The surface in question is a mostly helical patch on an acyl carrier protein from Paraburkholderia. Much of it lies along the last helix, where charged and polar side chains mingle with nonpolar ones, and a nanobody covers it. All the structures and binding outcomes we will follow are computed predictions, not measurements.

Here is the target: MQTNIEERVKKIIAEKMDIPATGISNGASLVADIGCDSLDLLELVMDVEDEFGLEISDEGAEKLQTVQQVIDYVMAEVAA

And here is the starting nanobody: EVQLVESGGGLVQAGGSLRLSCVASGIISSLDNAAWYRQPPGNERDWVATIIPDYTNYADSVKGRFTVSRDNAKNTLYLQMNSLEPEDTATYYCWDIRNGIWGQGTLVTVSS

The two are predicted to dock like this:
């Protein structure tokens, strides 16, 4: 299993959105709580793909609405 | 065909317990990577709990009260809910992480 996927996902979000990683709640909505707009979401998905060596379909990306959903998706894909 | 079916919801008094079930079938041959969400009336769907091999996590609001588990032989996901509060009132959904498939939902109403 890859090292601390939760921490790596939160780091990506923190750097993209210029906020402290320690302030990111797992249940936080990317739009409503973190404040991502549509460009931020596209860039976030791309950064996650690059970090973990994944390909995330447009349909799959649309379903990722919270920090935990991103973590869960990455965890499930890496374990496969 | 039916893919995810939640059950076990109902009316319960505050302080009570319920156990929800989610049964997978069809293209979901294994519910290895799953989560529970809930949608309170008039609100967005909130994450509740996640279970993946070697990884389990819970929303802060339910830690210590809810337990997620899985029975691989029955292809079934469970959510044990204890010490229920009126704020837990919601439609509860299971979520297949890899396929991105929601269940139909089961309503839980917690009365004072």
């Amino acid at each position: 299993m890859q090292t601390n996927i939760e921490e790596r996902v939160k780091k990506i979000i923190a750097e993209k959105m210029d906020i402290p990683a320690t302030g990111i709640s797992n249940g936080a909505s990317l739009v409503a709580d973190i404040g991502c707009d549509s460009l931020d979401l596209l860039e976030l998905v791309m950064d996650v793909e690059d970090e973990f060596g994944l390909e995330i379909s447009d349909e799959g990306a649309e379903k990722l609405q919270t920090v935990q959903q991103v973590i869960d998706y990455v965890m499930a894909e890496v374990a496969a | 065909e039916v893919q995810l079916v939640e059950s076990g919801g109902g009316l319960v008094q505050a302080g009570g317990s319920l156990r929800l079930s989610c049964v997978a079938s069809g293209i979901i041959s294994s519910l290895d990577n799953a989560a529970w969400y809930r949608q309170p009336p008039g609100n967005e769907r909130d994450w509740v709990a996640t279970i993946i091999p070697d990884y389990t996590n819970y929303a802060d609001s339910v830690k210590g009260r809810f337990t997620v588990s899985r029975d691989n032989a029955k292809n079934t996901l469970y959510l044990q809910m204890n010490s229920l509060e009126p704020e837990d009132t919601a439609t509860y959904y299971c979520w297949d992480i890899r396929n991105g498939i929601w269940g139909q939902g089961t309503l839980v109403t917690v009365s004072s």

We number each chain sequentially, without an antibody scheme. At the start, the binder's CDR2 meets the target's Gln68, Asp72 and Met75, CDR3 reaches from Lys63 to Ala76, and CDR1 and the framework add contacts alongside. Each variant is built on the best design so far, which we call the baseline.

## Variant 1

We begin with A34M, I52L and G100L. The binder's Ala34, in CDR1, has no lasting target contact. Ile52, in CDR2, rests against the target's Asp72 and Met75, and Gly100, in CDR3, hydrogen-bonds through its backbone to Lys63.

The combination is predicted to improve binding and becomes the baseline. Met34 stays off the target, and Leu52 retains only Met75. Leu100 keeps the backbone bond and settles against the target's Gly60 and Tyr73, while binder Ile97 also reaches Tyr73. Added nonpolar contact may explain the gain, though no substitution can be credited alone.

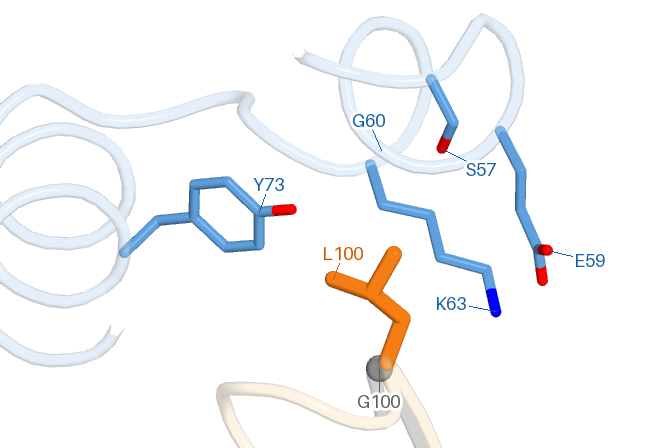
G100L near target Gly60, Lys63 and Tyr73, with the old side chain in gray, the new one in orange and target residues in blue. Each close-up shows one of several predicted models, with close polar atoms joined by dashes; the description keeps to bonds found in a majority of the models.

## Variant 2

Y55K replaces a CDR2 tyrosine that touches the target's Gln2 and Met75 and hydrogen-bonds to Gln68. This is expected to reduce affinity. Lysine keeps only Gln2, and new contacts from binder Glu44 to target Ser29 and binder Trp102 to target Gln69 apparently cannot compensate.

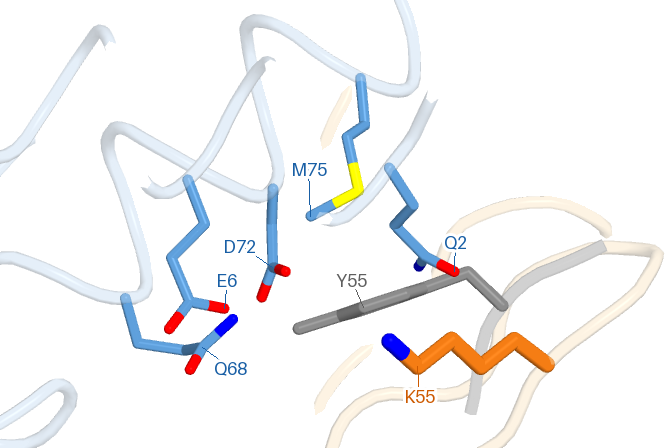
Y55K beside the target's Gln2, Gln68 and Met75.

## Variant 3

Now take R98Y, in CDR3. The arginine lies against the target's Ala76 and forms a salt bridge with Glu77. The substitution is predicted to impair binding severely, leaving no reliable placement for the nanobody. Tyrosine is uncharged and less flexible, so losing the ion pair is a plausible cause.

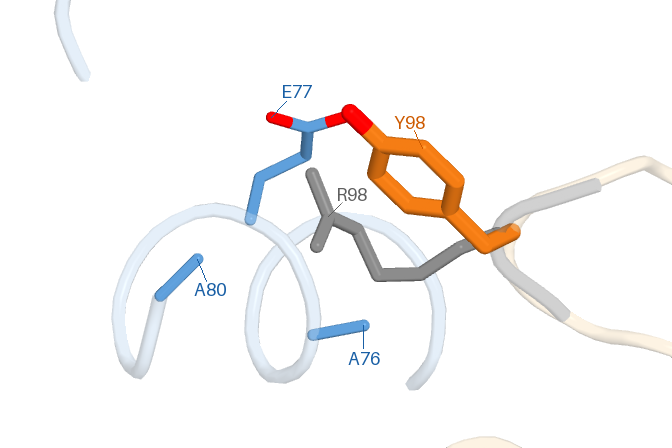
R98Y with target Ala76, Glu77 and Ala80.

## Variant 4

Y55W puts a larger ring where the binder's tyrosine meets target Gln2, Gln68 and Met75. It comes out behind in the prediction. Tryptophan still touches Gln2 and Met75 but loses the hydrogen bond to Gln68, suggesting that in this baseline extra bulk is a poor trade for the hydroxyl.

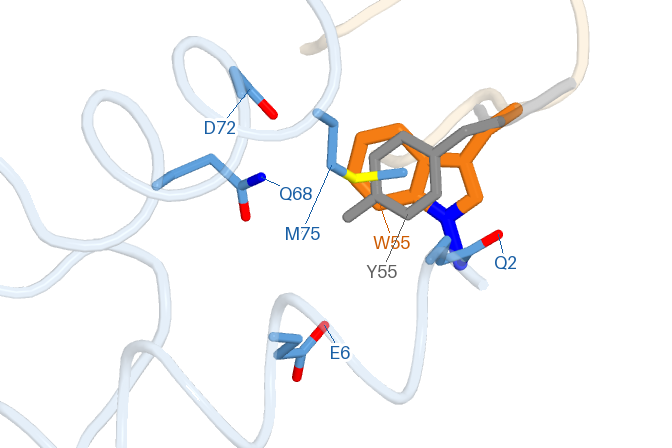
Y55W among target Gln2, Gln68 and Met75.

## Variant 5

Y55S, R98Y and L100D come together. On the target, the old tyrosine contacts Gln2, Gln68 and Met75, the arginine Ala76 and Glu77, and the leucine Gly60, Lys63 and Tyr73.

The set is predicted to destabilize the complex, and the nanobody shifts. Ser55 has no stable partner, Tyr98 lies against target Met75 and Ala79, and Asp100 only grazes Ala76. The binder's Asn33 moves from Ala76 to Met75, its Tyr37 trades packing against Gln69 for a hydrogen bond to Asp72, its Trp47 picks up Gln69, and its Ile97 loses Tyr73. The rearrangement seems to recover only part of what is lost.

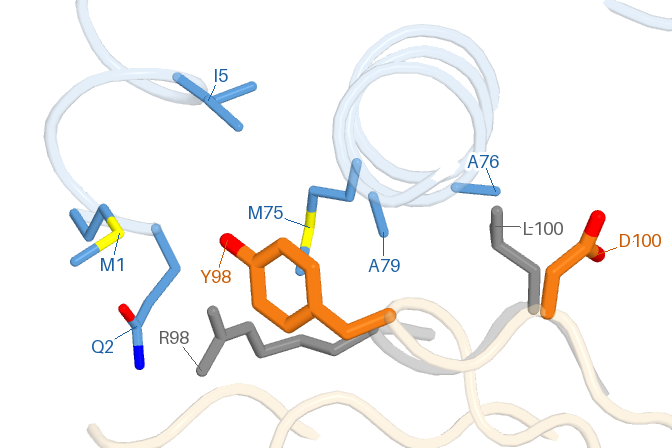
R98Y and L100D near target Met75, Ala76 and Ala79, with the old binder laid onto the new pose.

## Variant 6

T50R changes a CDR2 threonine that sits against the target's Asp72 and hydrogen-bonds to it. It is predicted to be very harmful, and no dependable binding geometry emerges. Arginine's charge should suit aspartate, so the trouble may lie in fitting its broad guanidinium group here.

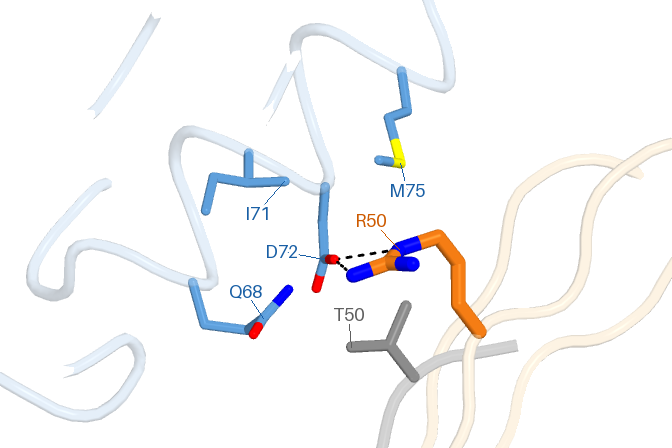
T50R with the target's Gln68, Asp72 and Met75.

## Variant 7

Next come D54N, I97L and L100R. The binder's Asp54, in CDR2, just brushes target Gln2. In CDR3, Ile97 leans on Asp72 and Tyr73, and Leu100 meets Gly60, Lys63 and Tyr73.

This variant comes out far behind in the prediction, its position on the target uncertain. Arginine near the target's Lys63 could be repelled, but the other substitutions may contribute.

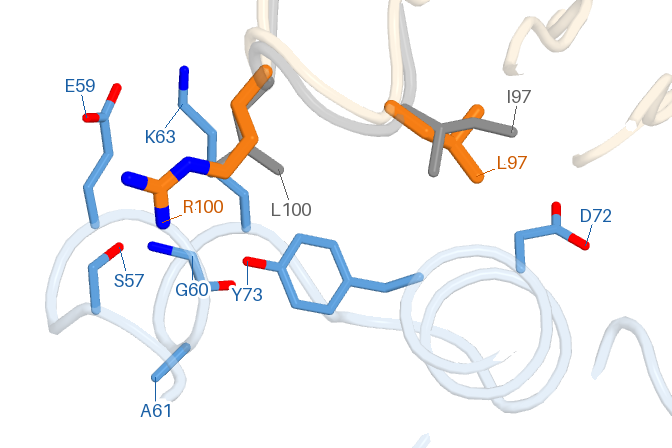
L100R and I97L, laid onto the earlier design's pose, near target Lys63, Asp72 and Tyr73.

## Variant 8

Consider N33R, Y55I and L100D. The CDR1 asparagine touches the target's Ala76, the tyrosine reaches Gln2, Gln68 and Met75, and the leucine Gly60, Lys63 and Tyr73.

Together they are expected to reduce affinity sharply, and we have no trustworthy contacts to inspect. Aspartate probably suits the leucine's nonpolar niche poorly, and isoleucine cannot supply tyrosine's hydrogen bond.

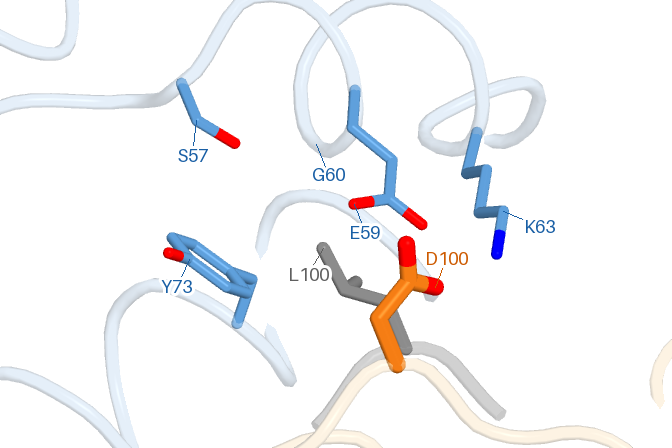
L100D, superposed on the earlier design's pose, beside target Gly60, Lys63 and Tyr73.

## Variant 9

T50K, L52G and L100K replace the threonine bonded to the target's Asp72, the leucine on Met75, and the leucine by Gly60, Lys63 and Tyr73.

They are predicted to destabilize the complex greatly, with no clear arrangement remaining. Stripping away both leucines may cost too much nonpolar contact, although we cannot separate the three effects.

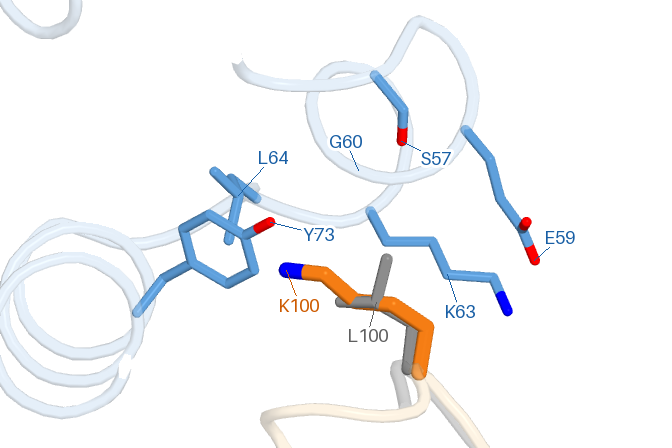
L100K, placed on the earlier design's pose, with target Gly60, Lys63 and Tyr73.

## Variant 10

Here we have I28G, L31I and T50K. The binder's Ile28 and Leu31, in CDR1, make no persistent target contact, while Thr50 touches and hydrogen-bonds to the target's Asp72.

The trio is expected to enhance affinity, and all three are carried forward. Lys50 forms a salt bridge with Asp72. Binder Trp95 gains target Gln69, and Leu100 now nestles against Lys63 and Leu64 too. In exchange, binder Tyr37 stops resting on Gln69, Tyr55 loses its bond to Gln68, and Ile97 leaves Tyr73.

Lysine's slimmer tip may fit where arginine's does not, though the CDR1 substitutions could also matter. Since Variant 9 shares T50K, its loss probably involves the accompanying substitutions.

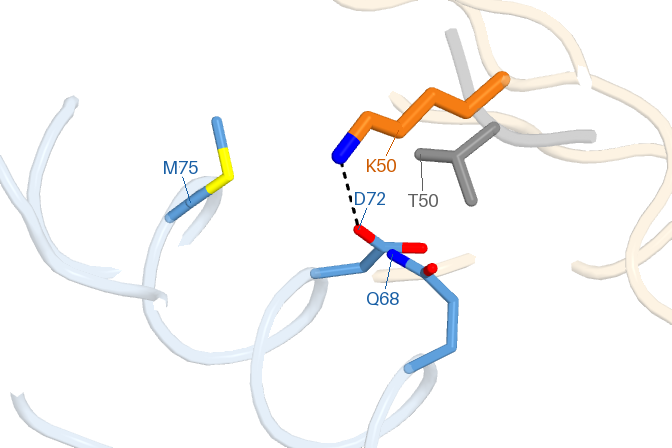
T50K with target Gln68, Asp72 and Met75.

## Variant 11

We turn to Y55L, R98H and L100Q. The binder's Tyr55 now rests on target Met75, Arg98 engages Ala76 and Glu77, and Leu100 sits among Gly60, Lys63, Leu64 and Tyr73.

The prediction puts this variant far behind, without a settled interface. Histidine is shorter than arginine and mostly neutral, and glutamine is polar, so both the salt bridge and the nonpolar packing may suffer.

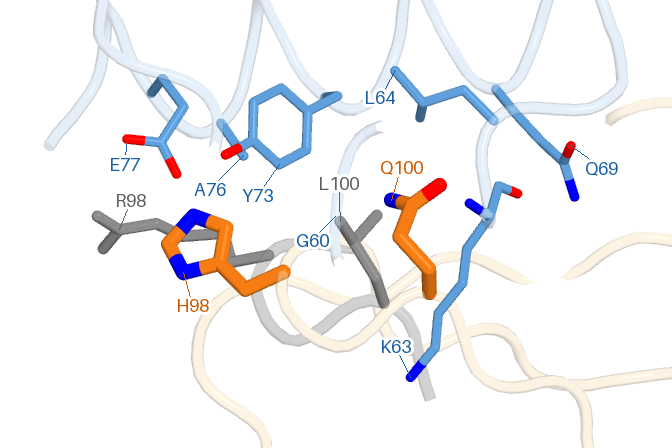
L100Q and R98H near target Lys63, Leu64, Tyr73 and Glu77.

## Variant 12

L100P alters only the leucine lying among the target's Gly60, Lys63, Leu64 and Tyr73. It is predicted to impair binding drastically, and the nanobody cannot be placed with confidence. Proline has less reach, restricts the backbone and lacks an amide hydrogen, so either lost packing or a distorted CDR3 could be responsible.

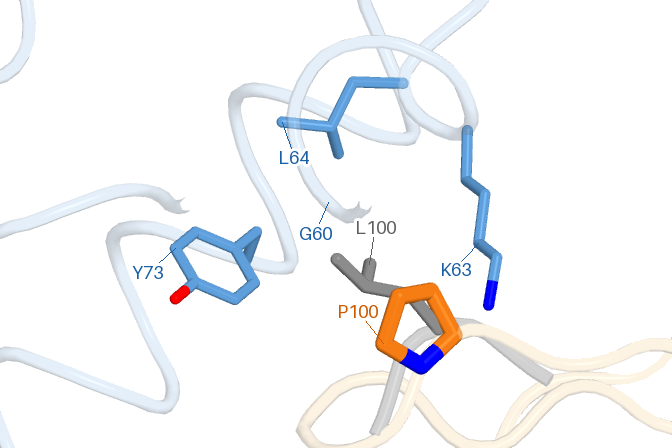
L100P, overlaid on the earlier design's pose, among target Gly60, Lys63, Leu64 and Tyr73.

## Variant 13

N99K changes a CDR3 asparagine with no regular partner on the target. It is predicted to be helpful and joins the baseline. Lys99 has no such partner either, and the only new encounter brings binder Glu44 near the like-charged target Asp33. The contacts do not explain this gain, though longer-range attraction to an acidic target is possible.

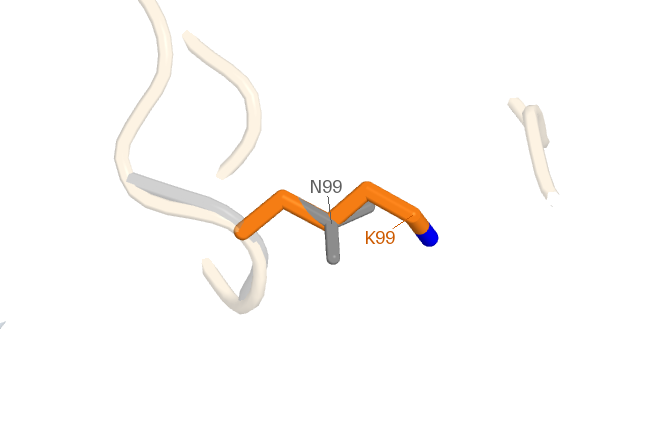
N99K, with no target residue close enough to be drawn.

## Variant 14

I97L, R98G and L100F all fall in CDR3. The isoleucine touches the target's Asp72, the arginine Ala76 and Glu77, and the leucine the niche between Gly60, Lys63, Leu64 and Tyr73.

The set is predicted to be highly harmful, yielding no credible docking. Glycine gives up the salt bridge and may loosen the loop, while phenylalanine could crowd the niche.

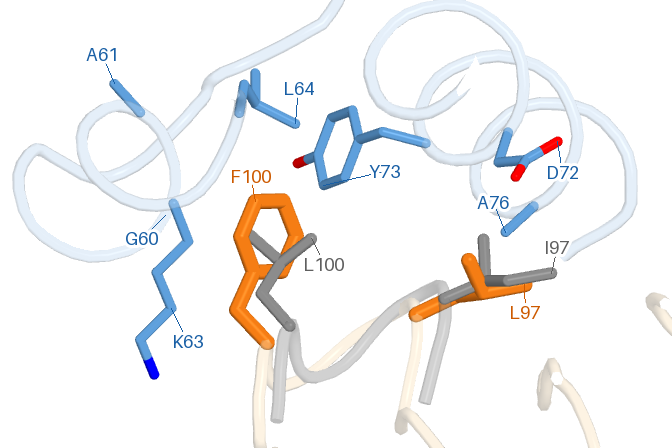
L100F and I97L beside target Gly60, Leu64, Asp72 and Tyr73.

## Variant 15

Now for L52V, Y55F and L100I. The binder's Leu52 and Tyr55 both lean on target Met75, and Leu100 occupies the niche beside Tyr73.

These substitutions are expected to reduce affinity greatly, and the binding mode becomes unclear. All three are conservative, which suggests that hydrophobicity alone is insufficient. Branching nearer the backbone, or the missing hydroxyl, may spoil the fit.

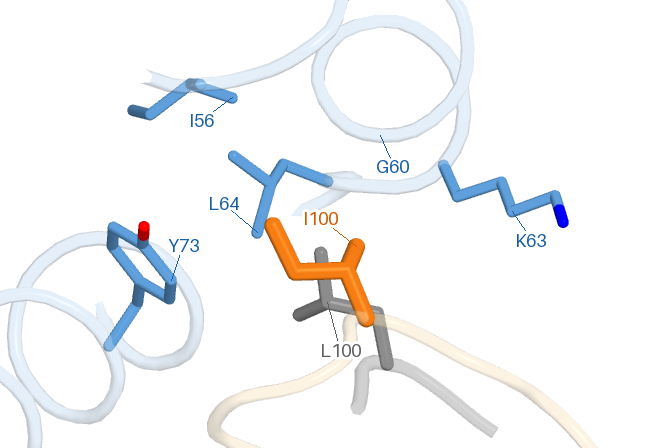
L100I among the target's Ile56, Gly60, Lys63, Leu64 and Tyr73.

## Variant 16

G28T, R98L and L100N replace a CDR1 glycine without a lasting contact, the arginine at target Ala76 and Glu77, and the leucine beside Leu64 and Tyr73.

They are predicted to destabilize the complex severely, leaving its geometry unresolved. A likely reason is mismatched chemistry, with a nonpolar residue offered to an acid and a polar one to the niche.

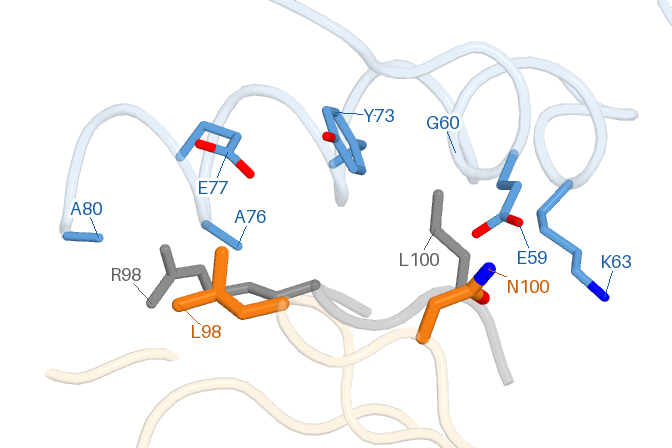
R98L and L100N near target Gly60, Tyr73, Ala76 and Glu77.

## Variant 17

With K50L, I97N and R98S, we change the lysine paired with the target's Asp72, the isoleucine resting on that aspartate, and the arginine at Ala76 and Glu77.

This combination is predicted to impair binding heavily, and no convincing placement is found. Neither leucine nor serine can form a salt bridge, which plausibly accounts for much of the loss.

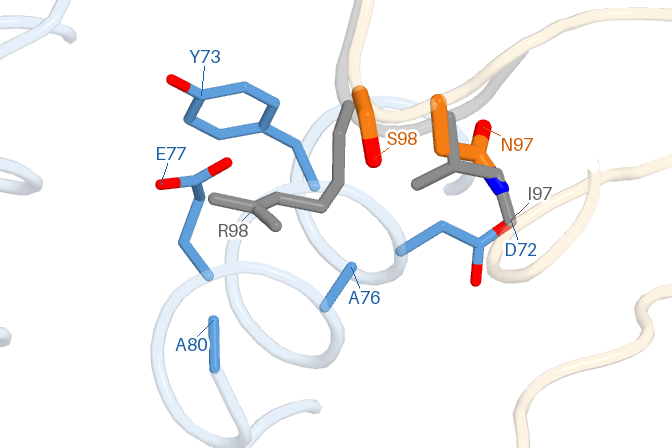
I97N and R98S, laid onto the earlier design's pose, with target Asp72, Tyr73, Ala76 and Glu77.

## Variant 18

L52Y, I97V and R98L alter the leucine on the target's Met75, the isoleucine on Asp72, and the arginine at Ala76 and Glu77.

The variant comes out far behind in the prediction, with no reliable interface to read. Losing the pairing with Glu77 is again a suspect, though the size changes at binder positions 52 and 97 may add to it.

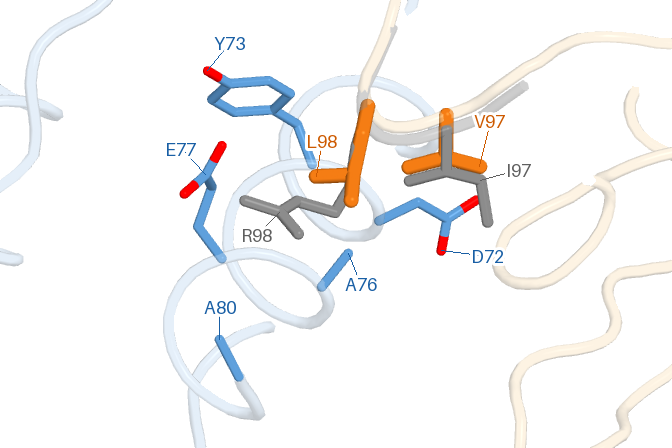
R98L and I97V beside target Asp72, Tyr73, Ala76 and Glu77.

## What this target wants

The best design is Variant 13, which carries I28G, L31I, A34M, T50K, I52L, N99K and G100L. It comes out far ahead of the start in the prediction, with a confidently modelled interface.

Its sequence is: EVQLVESGGGLVQAGGSLRLSCVASGIGSSIDNMAWYRQPPGNERDWVAKILPDYTNYADSVKGRFTVSRDNAKNTLYLQMNSLEPEDTATYYCWDIRKLIWGQGTLVTVSS

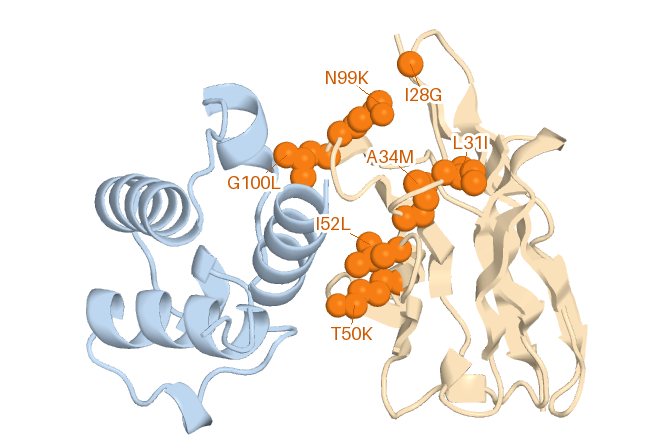
The whole final complex, with the target in pale blue, the binder in pale orange and side chains that differ from the start as orange spheres.

The predictions favor positive charges matched to the acids of the target's last helix: lysine at binder position 50 for Asp72, and arginine at 98 for Glu77. They also favor leucine at 100, lying among the target's Gly60, Lys63, Leu64 and Tyr73, and leucine at 52 with tyrosine at 55 to cover Met75. Lys50, Leu52 and Leu100 each arrive with other substitutions, so their individual shares remain uncertain. Around them, the binder's Asn33, Trp47, Trp95 and Ile97 rest on target Ala76, Gln68, Gln69 and Asp72 respectively, and Lys99 is favored without any steady contact.

On single substitutions, the predictions argue against arginine at binder position 50, lysine or tryptophan at 55, tyrosine at 98 and proline at 100. More broadly, every variant that gives up Arg98 or Leu100 is predicted to bind less well, even when the replacements are chemically close. The favored binder keeps both salt bridges and preserves the shapes of the nonpolar side chains beside them.